# Side-chain changes in a minibinder against a DUF6416 domain

The binder covered a largely helical surface of a DUF6416 domain-containing protein from Actinoallomurus, extending onto neighbouring loops and strands. The structures and binding effects described here were predicted by computation, and none was measured.

Target sequence: MILTDDDPMWSRESGGHEGPDWGPDDRELAATQDQLPMGTYLIHKVLVDHPGQMLSVPELIELTGKRFKNAQAVAGTLQGYSAWCKQHDRILPFSWWAGRNGQPTQYAMKPRVAALFRDARNDG

Starting binder, 92 residues: GEKVEIDDEKPVIIKLRPNVFAAINGLVNKGIIYFSVMVFYLPDGKDPEETDKYSAEKKVELFGAVPEDITLEDFKKVAKEVTEKALEKFLQ

Here is the predicted structure of the unmutated complex.
């Protein structure tokens, strides 16, 4: 499922994102994305390269070359990223919906935010 | 003293009490360790090493930042303080 920037699903995320979202003024900060640790960057890059696409944890593990052992490893990688974003007065640049009824947790990045990171990546 | 080593793919998991755990992880960037402590609930039979803590219905996350050259002993003290505050909020 691929979400547009204005899809109602963004307001139903499980992440509880409270704080400033990434925007055009963050291009210089976004350009530093390749300085993140490899595990963090691989998850981030997959989401940037699939704008608006809801990806399950198993799909994220597959798309990162099976680097991550399990869902806890994926989630643990994002703890450091959250802390780094918080220090820069930003929320995580993506959202998640907690798994239920046998469905795994899913992640997605808004197309607008993915474009910011994609465009900033090409500045190098 | 011993140095802190961060593996961003492997959080440290601590059992605080029955069904309540803390996950601690972070990343190093430009000489700073940015870290998070998430306190979360798991029902009986769930393995905190395998279960996605972001899927937990009840959780509290707090953050910190310390110099990369902090000793392991001092980092444990700071992380313990953040964990205690997160647990306090979790129990409210």
């Amino acid at each position: 499922m691929i979400l547009t920037d204005d899809d109602p699903m963004w307001s139903r995320e499980s992440g509880g994102h409270e704080g400033p979202d990434w925007g055009p003024d963050d291009r210089e900060l976004a350009a530093t994305q390749d300085q993140l640790p490899m595990g963090t960057y691989l998850i981030h890059k997959v989401l940037v390269d699939h704008p608006g696409q809801m990806l399950s944890v198993p799909e994220l593990i597959e798309l990162t070359g099976k680097r991550f052992k399990n869902a806890q490893a994926v989630a643990g990688t994002l703890q450091g990223y959250s802390a780094w974003c918080k220090q820069h007065d930003r929320i995580l640049p993506f959202s998640w919906w907690a798994g239920r009824n046998g469905q795994p947790t899913q992640y997605a990045m808004k197309p607008r935010v993915a474009a910011l990171f994609r465009d900033a990546r090409n500045d190098g | 003293g011993e140095k802190v080593e961060i593996d961003d793919e492997k959080p440290v998991i601590i059992k605080l009490r029955p069904n309540v755990f803390a996950a601690i992880n972070g990343l190093v960037n430009k000489g700073i360790i940015y870290f998070s402590v998430m306190v979360f609930y798991l029902p009986d039979g769930k393995d905190p090493e395998e279960t996605d803590k972001y899927s937990a219905e009840k959780k509290v996350e707090l953050f910190g930042a310390v110099p990369e050259d902090i000793t392991l002993e001092d980092f444990k003290k700071v992380a313990k303080e953040v964990t205690e505050k997160a647990l306090e909020k979790f129990l409210q």

The binder's strands lay across the target helix bearing Gly76, Gln79, Gly80 and Trp84. One binder loop approached the target's Thr40 and Arg67, while another ran past its Lys69 and Gln72 toward Trp96. Each design was built on the baseline, the best design so far, and compared with it.

## E9L+P11S

Following E9L+P11S, the complex was predicted to be less stable than the starting one. Binder Glu9 had formed a salt bridge with target Arg67 and rested against Gly39 and Phe68, whereas leucine found no lasting contact. Binder position 11 exchanged packing on target Gly76 for a hydrogen bond to Gln72, and binder Asp8 lost its bonds to target Thr40. The loop may have loosened, though neither change could be blamed alone. Both were dropped.

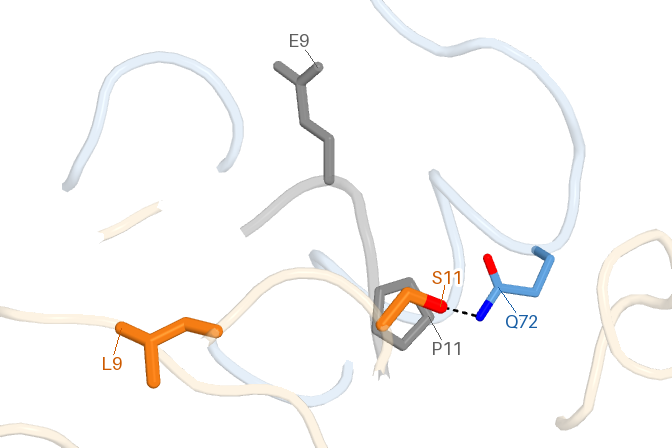
E9L+P11S near target Gln72, with the old binder overlaid on the new pose, old side chains gray, new ones orange and target residues blue. These views use one predicted model apiece and draw its polar contacts as dashes; the text goes by what most predictions agree on, which may be fewer bonds.

## Y54R

Given Y54R, the binder was expected to bind the target better. Tyrosine in this binder loop had packed against target Ala75, Leu78 and Trp96, and arginine retained Ala75 and Trp96. Its long stem and flat, charged tip can suit an aromatic neighbour while remaining exposed to water, although the contacts alone did not explain the gain. Y54R entered the baseline.

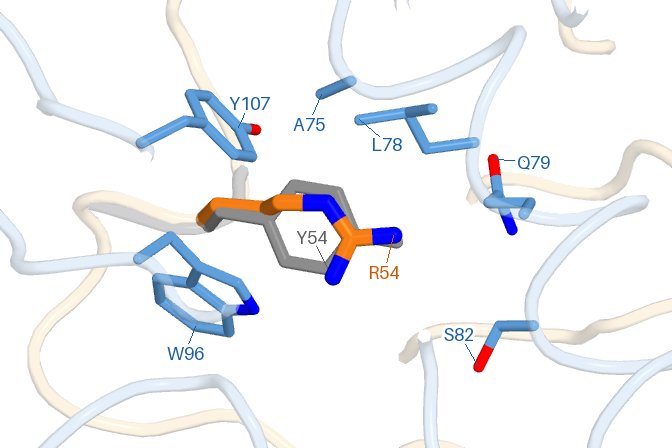
Y54R beside target Ala75, Leu78, Trp96 and Tyr107.

## F35M

With F35M in place, the target was predicted to be engaged about as well as by the baseline. Phenylalanine and methionine at this binder strand position both only grazed target Ala83, so exchanging one hydrophobic side chain for another probably mattered little. The change was not kept.

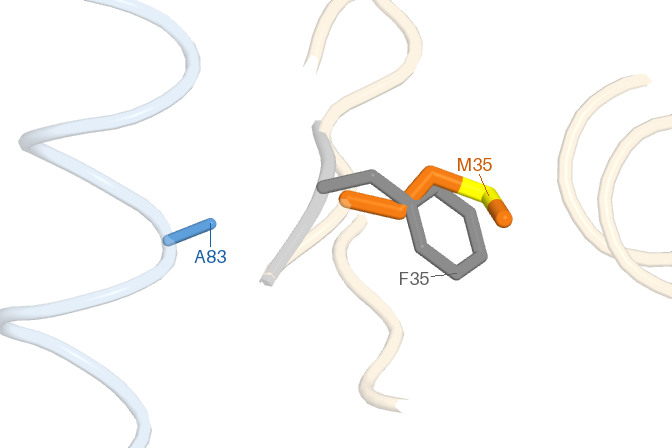
F35M near target Ala83.

## L27A+V37L

Against the baseline, L27A+V37L came out far worse in predicted binding. Leu27, on the binder's second strand, had nestled among target Pro37, Gly80 and Trp84, while alanine scarcely reached Gly80. Binder Asn29 and Tyr34 also lost contact with target Trp84. Binder position 37 only brushed target Gln79 with either side chain. An underfilled hydrophobic patch was the likelier cause, but the changes were not tested separately. Both were discarded.

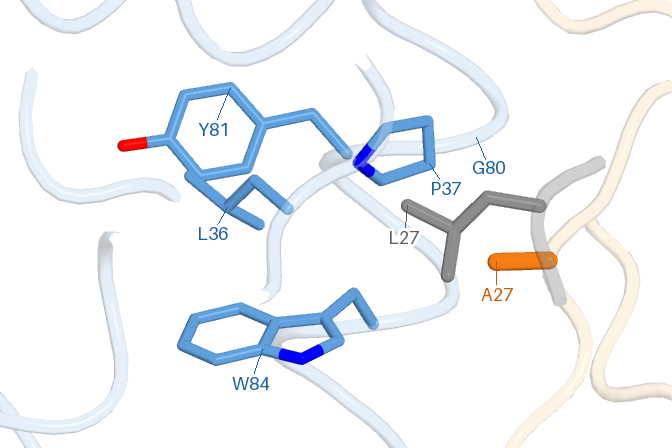
L27A facing target Pro37, Gly80, Tyr81 and Trp84.

## K53M

In the K53M variant, the binder's modelled hold on the target was stronger. The loop lysine had packed along target Gln72, Ala75 and Gln79 and hydrogen-bonded to both glutamines. Methionine preserved the packing and bonded to Gln72 through its backbone. It may have covered this surface without the cost of partly burying a charge. K53M joined Y54R in the baseline.

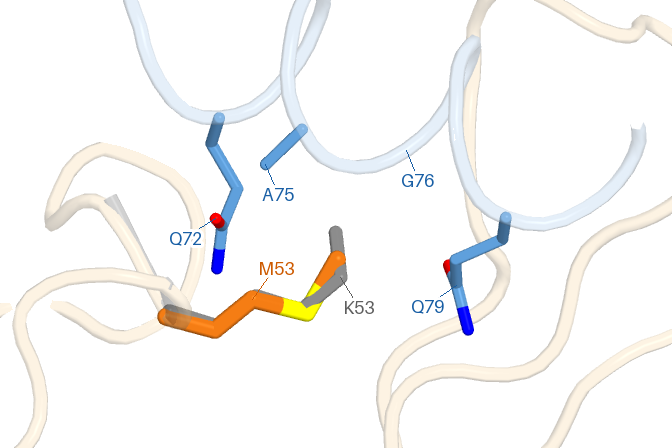
K53M against target Gln72, Ala75, Gly76 and Gln79.

## N29Q+M38H

After N29Q+M38H, the computed stability of the complex was about the same. Glutamine at binder strand position 29 packed on and hydrogen-bonded to target Trp84, just as asparagine had. Binder position 38 remained at the fringe of target Gln79. The longer amide seemed to do the same job, and neither change was kept.

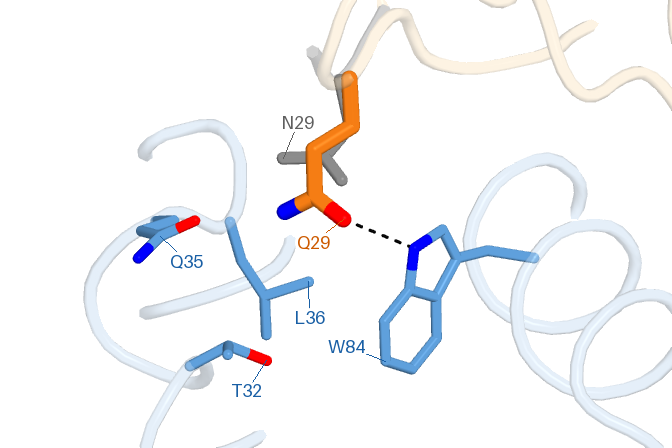
N29Q near target Gln35, Leu36 and Trp84.

## D8E

A binder carrying D8E was predicted to bind much like the baseline. In its loop, aspartate had touched target Pro37 and made a backbone hydrogen bond to Thr77. Glutamate reached further, adding bonds to target Gly39 and Thr40 and a salt bridge with Arg67. The cost of ordering and dehydrating a longer side chain may have offset these gains. Asp8 stayed.

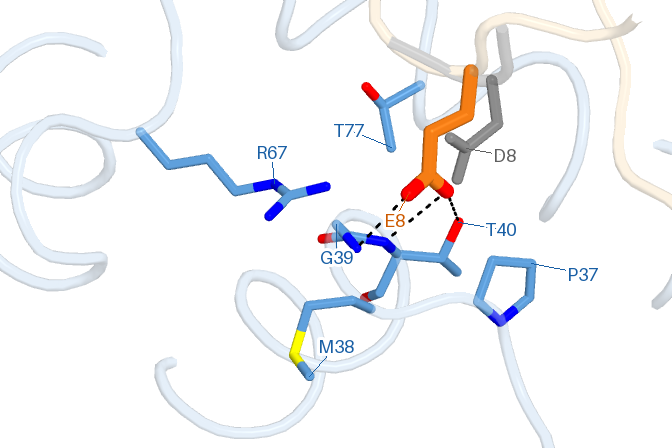
D8E among target Pro37, Gly39, Thr40, Arg67 and Thr77.

## S36P

With S36P, modelled engagement of the target was far poorer than the baseline's. Serine, on the binder's third strand, had hydrogen-bonded to target Gln79 through both backbone and side chain, but proline only packed there. Binder Asn29 and Tyr34 also came away from target Trp84. Proline has neither a hydroxyl nor a backbone NH, and its ring may have distorted the strand. Ser36 was retained.

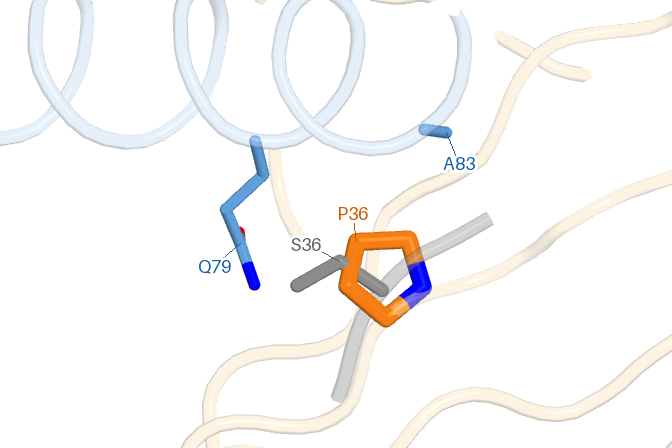
S36P beside target Gln79 and Ala83.

## F63Y

Compared with the baseline, F63Y was roughly equivalent in predicted binding. Both rings, on the binder's fourth strand, lay against target Ser82, Ala83 and Lys86. The tyrosine hydroxyl added a hydrogen bond to Ser82, which perhaps only replaced a bond to water. The change was set aside.

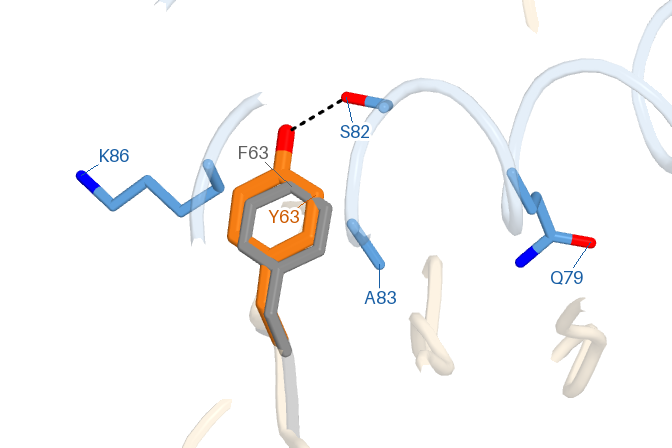
F63Y against target Ser82, Ala83 and Lys86.

## E9K+F40Y

In the E9K+F40Y variant, the predicted hold on the target was essentially unchanged. Binder Lys9 gave up the salt bridge but bonded to the backbone of target Arg67 and still packed on Phe68. Binder Tyr40 gained a hydrogen bond to target Gln72, which phenylalanine had hardly reached. The salt bridge thus appeared replaceable, although the tyrosine could have masked a loss. Neither change was adopted.

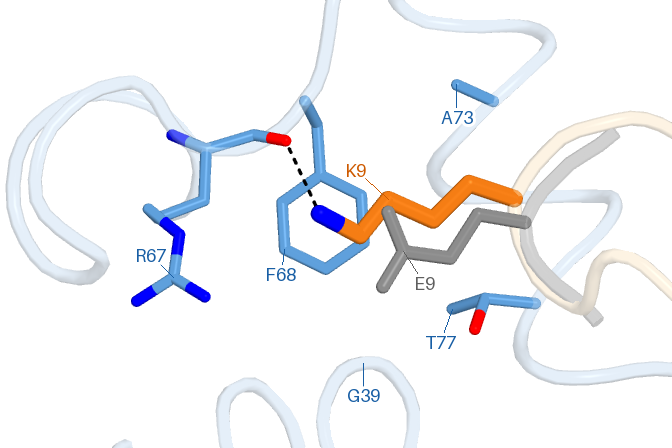
E9K near target Gly39, Arg67 and Phe68.

## A23S+S55K

Following A23S+S55K, the modelled complex was more stable. Binder strand residue 23 kept its backbone bond to target Gln79 and added one from the new hydroxyl. In the binder loop, Ser55 had bonded to target Thr105, whereas lysine packed on Ala98 and bonded to the backbones of Ala98, Gly99 and Gln103. Exposed loop carbonyls are natural partners for a lysine amine, but either change could have supplied the gain. Both entered the baseline.

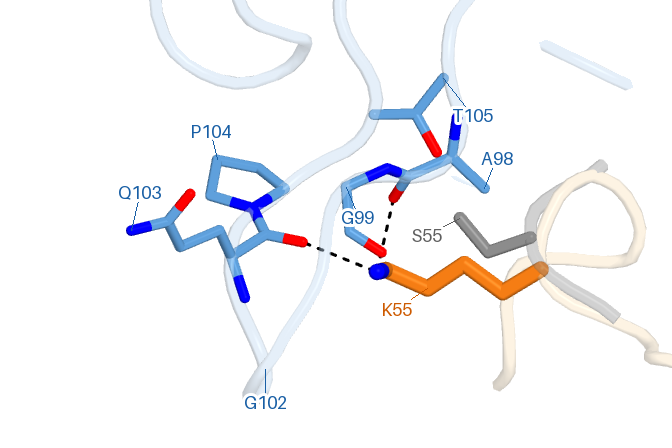
S55K alongside target Ala98, Gly99, Gln103 and Thr105.

## P11L+F63L

Given P11L+F63L, the binder was expected to bind about as before. Binder Leu11 sat on target Gly76 as proline had, and binder Leu63 preserved the packing on target Ser82, Ala83 and Lys86. Nonpolar coverage seemed sufficient, with no evident need for a ring at either site. The baseline stood.

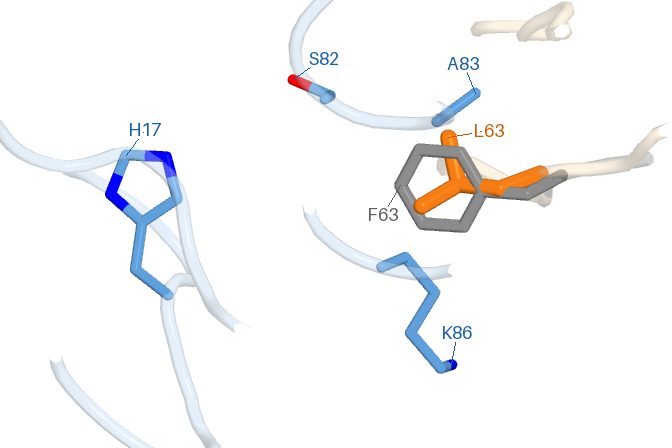
F63L beside target Ser82, Ala83 and Lys86.

## R54L

With R54L in place, the target was engaged far less well in the prediction. In the current baseline, binder Arg54 packed on target Ala75, Trp96 and Thr105 and hydrogen-bonded to Tyr107. Leucine touched Ala75, Trp96 and Tyr107 but could not form that bond. Since arginine had also outperformed tyrosine, this site probably rewarded reach and a charged tip over hydrophobic bulk. Arg54 remained.

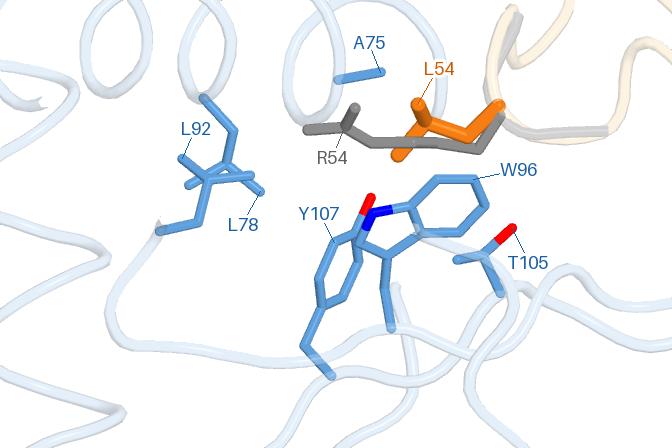
R54L among target Ala75, Trp96, Thr105 and Tyr107.

## N25S

Set against the baseline, N25S made little difference to computed binding. Like asparagine, serine on the binder's second strand hydrogen-bonded to the backbone of target Gly76 and packed on Gln79. A small hydrogen-bond donor appeared to be enough. The change was not carried forward.

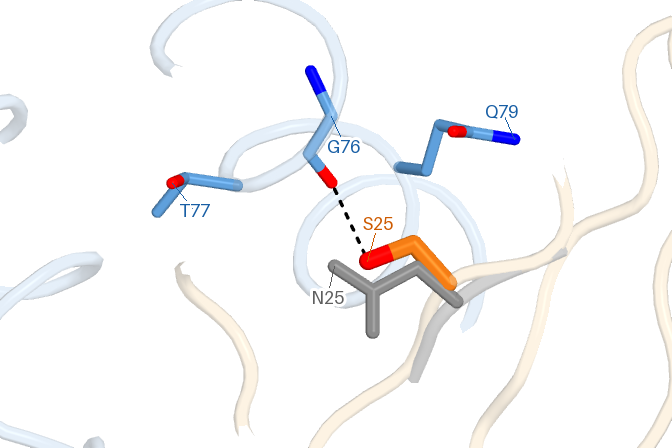
N25S next to target Gly76, Thr77 and Gln79.

## N29H

In the N29H variant, the binder's expected hold was about the same. Histidine maintained the packing and hydrogen bond with target Trp84 and added a bond to Gln35. As with glutamine earlier, preserving the tryptophan contact may have been all this position required. Asn29 stayed.

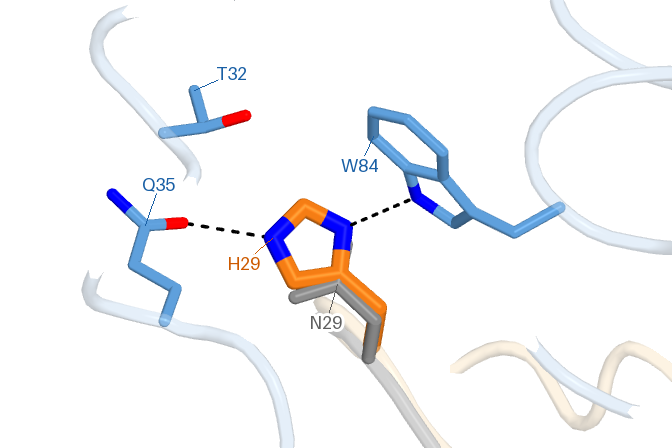
N29H near target Thr32, Gln35 and Trp84.

## E50Y+K55Y

After E50Y+K55Y, the complex was predicted to be far less stable. Binder Glu50 had formed a salt bridge with target Lys69 and a hydrogen bond to Asn70, while binder Lys55 had held the target loop around Gly99. The variant could not be placed reliably on the target, so its contacts were unknown. Replacing both charges with bulky rings may have unsettled the binder loop, but their separate effects were unresolved. Both changes were dropped.

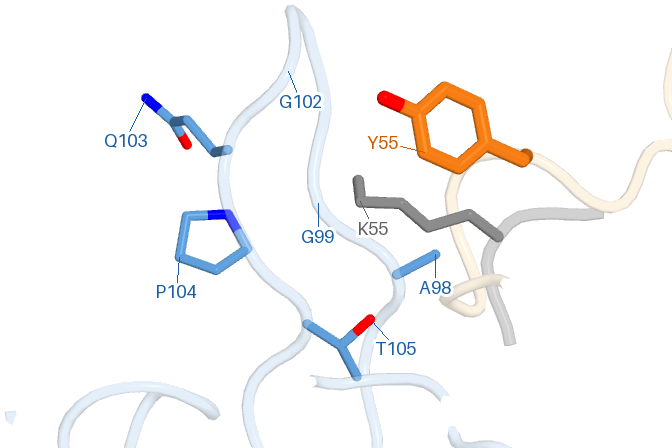
K55Y near target Ala98, Gly99 and Gln103, with the variant overlaid on the earlier design's pose.

## E50D

With E50D, the binder was predicted to bind about as well as the baseline. Aspartate kept the salt bridge with target Lys69 and the hydrogen bond to Asn70, suggesting that either acid could reach these partners. The change was not kept.

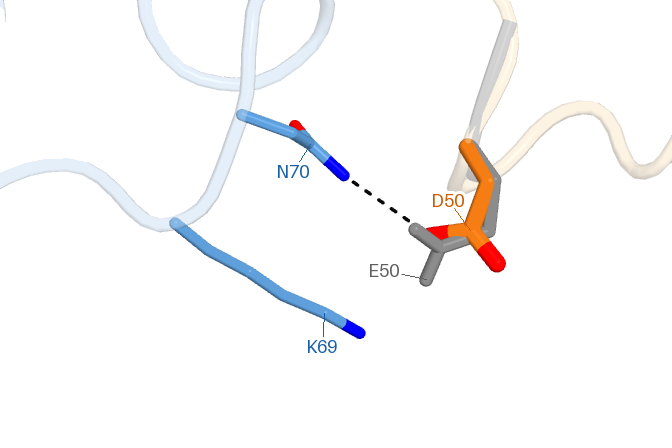
E50D facing target Lys69 and Asn70.

## The resulting binder

The best design overall carried A23S+K53M+Y54R+S55K. It was predicted to bind far better than the starting binder, and its interface was modelled with confidence.

Final sequence: GEKVEIDDEKPVIIKLRPNVFASINGLVNKGIIYFSVMVFYLPDGKDPEETDMRKAEKKVELFGAVPEDITLEDFKKVAKEVTEKALEKFLQ

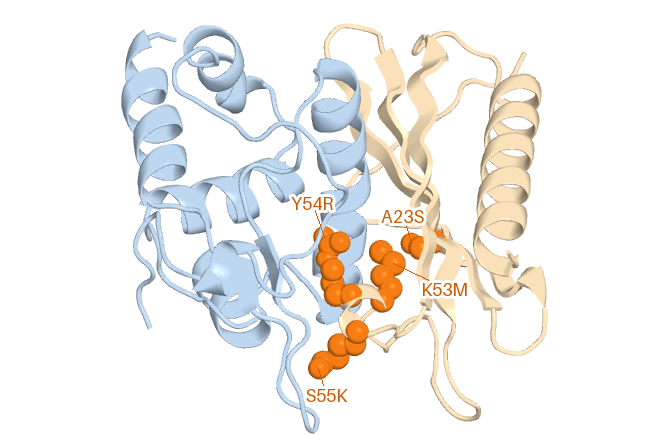
The whole final complex, with the target pale blue, the binder pale orange and side chains that differ from the start as orange spheres.

## What the predictions favor

Along the target helix, the predictions favored a substantial hydrophobic side chain, leucine, at binder position 27, between target Pro37, Gly80 and Trp84. Around target Gln79 they favored small polar binder residues: serine at 36, asparagine or serine at 25, and possibly serine at 23. Binder position 29 accepted asparagine, glutamine or histidine against target Trp84, and position 63 accepted phenylalanine, tyrosine or leucine over target Ala83.

The clearest predicted gains came from the binder loop, with methionine at 53 over target Ala75 and arginine at 54 beside target Trp96 and Tyr107. Lysine at binder position 55, reaching the backbone around target Gly99, helped as part of a pair with Ser23. Either acid suited binder position 50 opposite target Lys69. In the other binder loop, position 8 took either acid, and position 9 kept its target contacts as glutamate or lysine.

The predictions argued most strongly against proline at binder position 36, leucine at 54, and the combinations L27A+V37L and E50Y+K55Y, and also against E9L+P11S. Extra hydrogen bonds from binder positions 8, 29 and 63 brought no clear predicted benefit, so a new contact was not in itself a sign of a better design.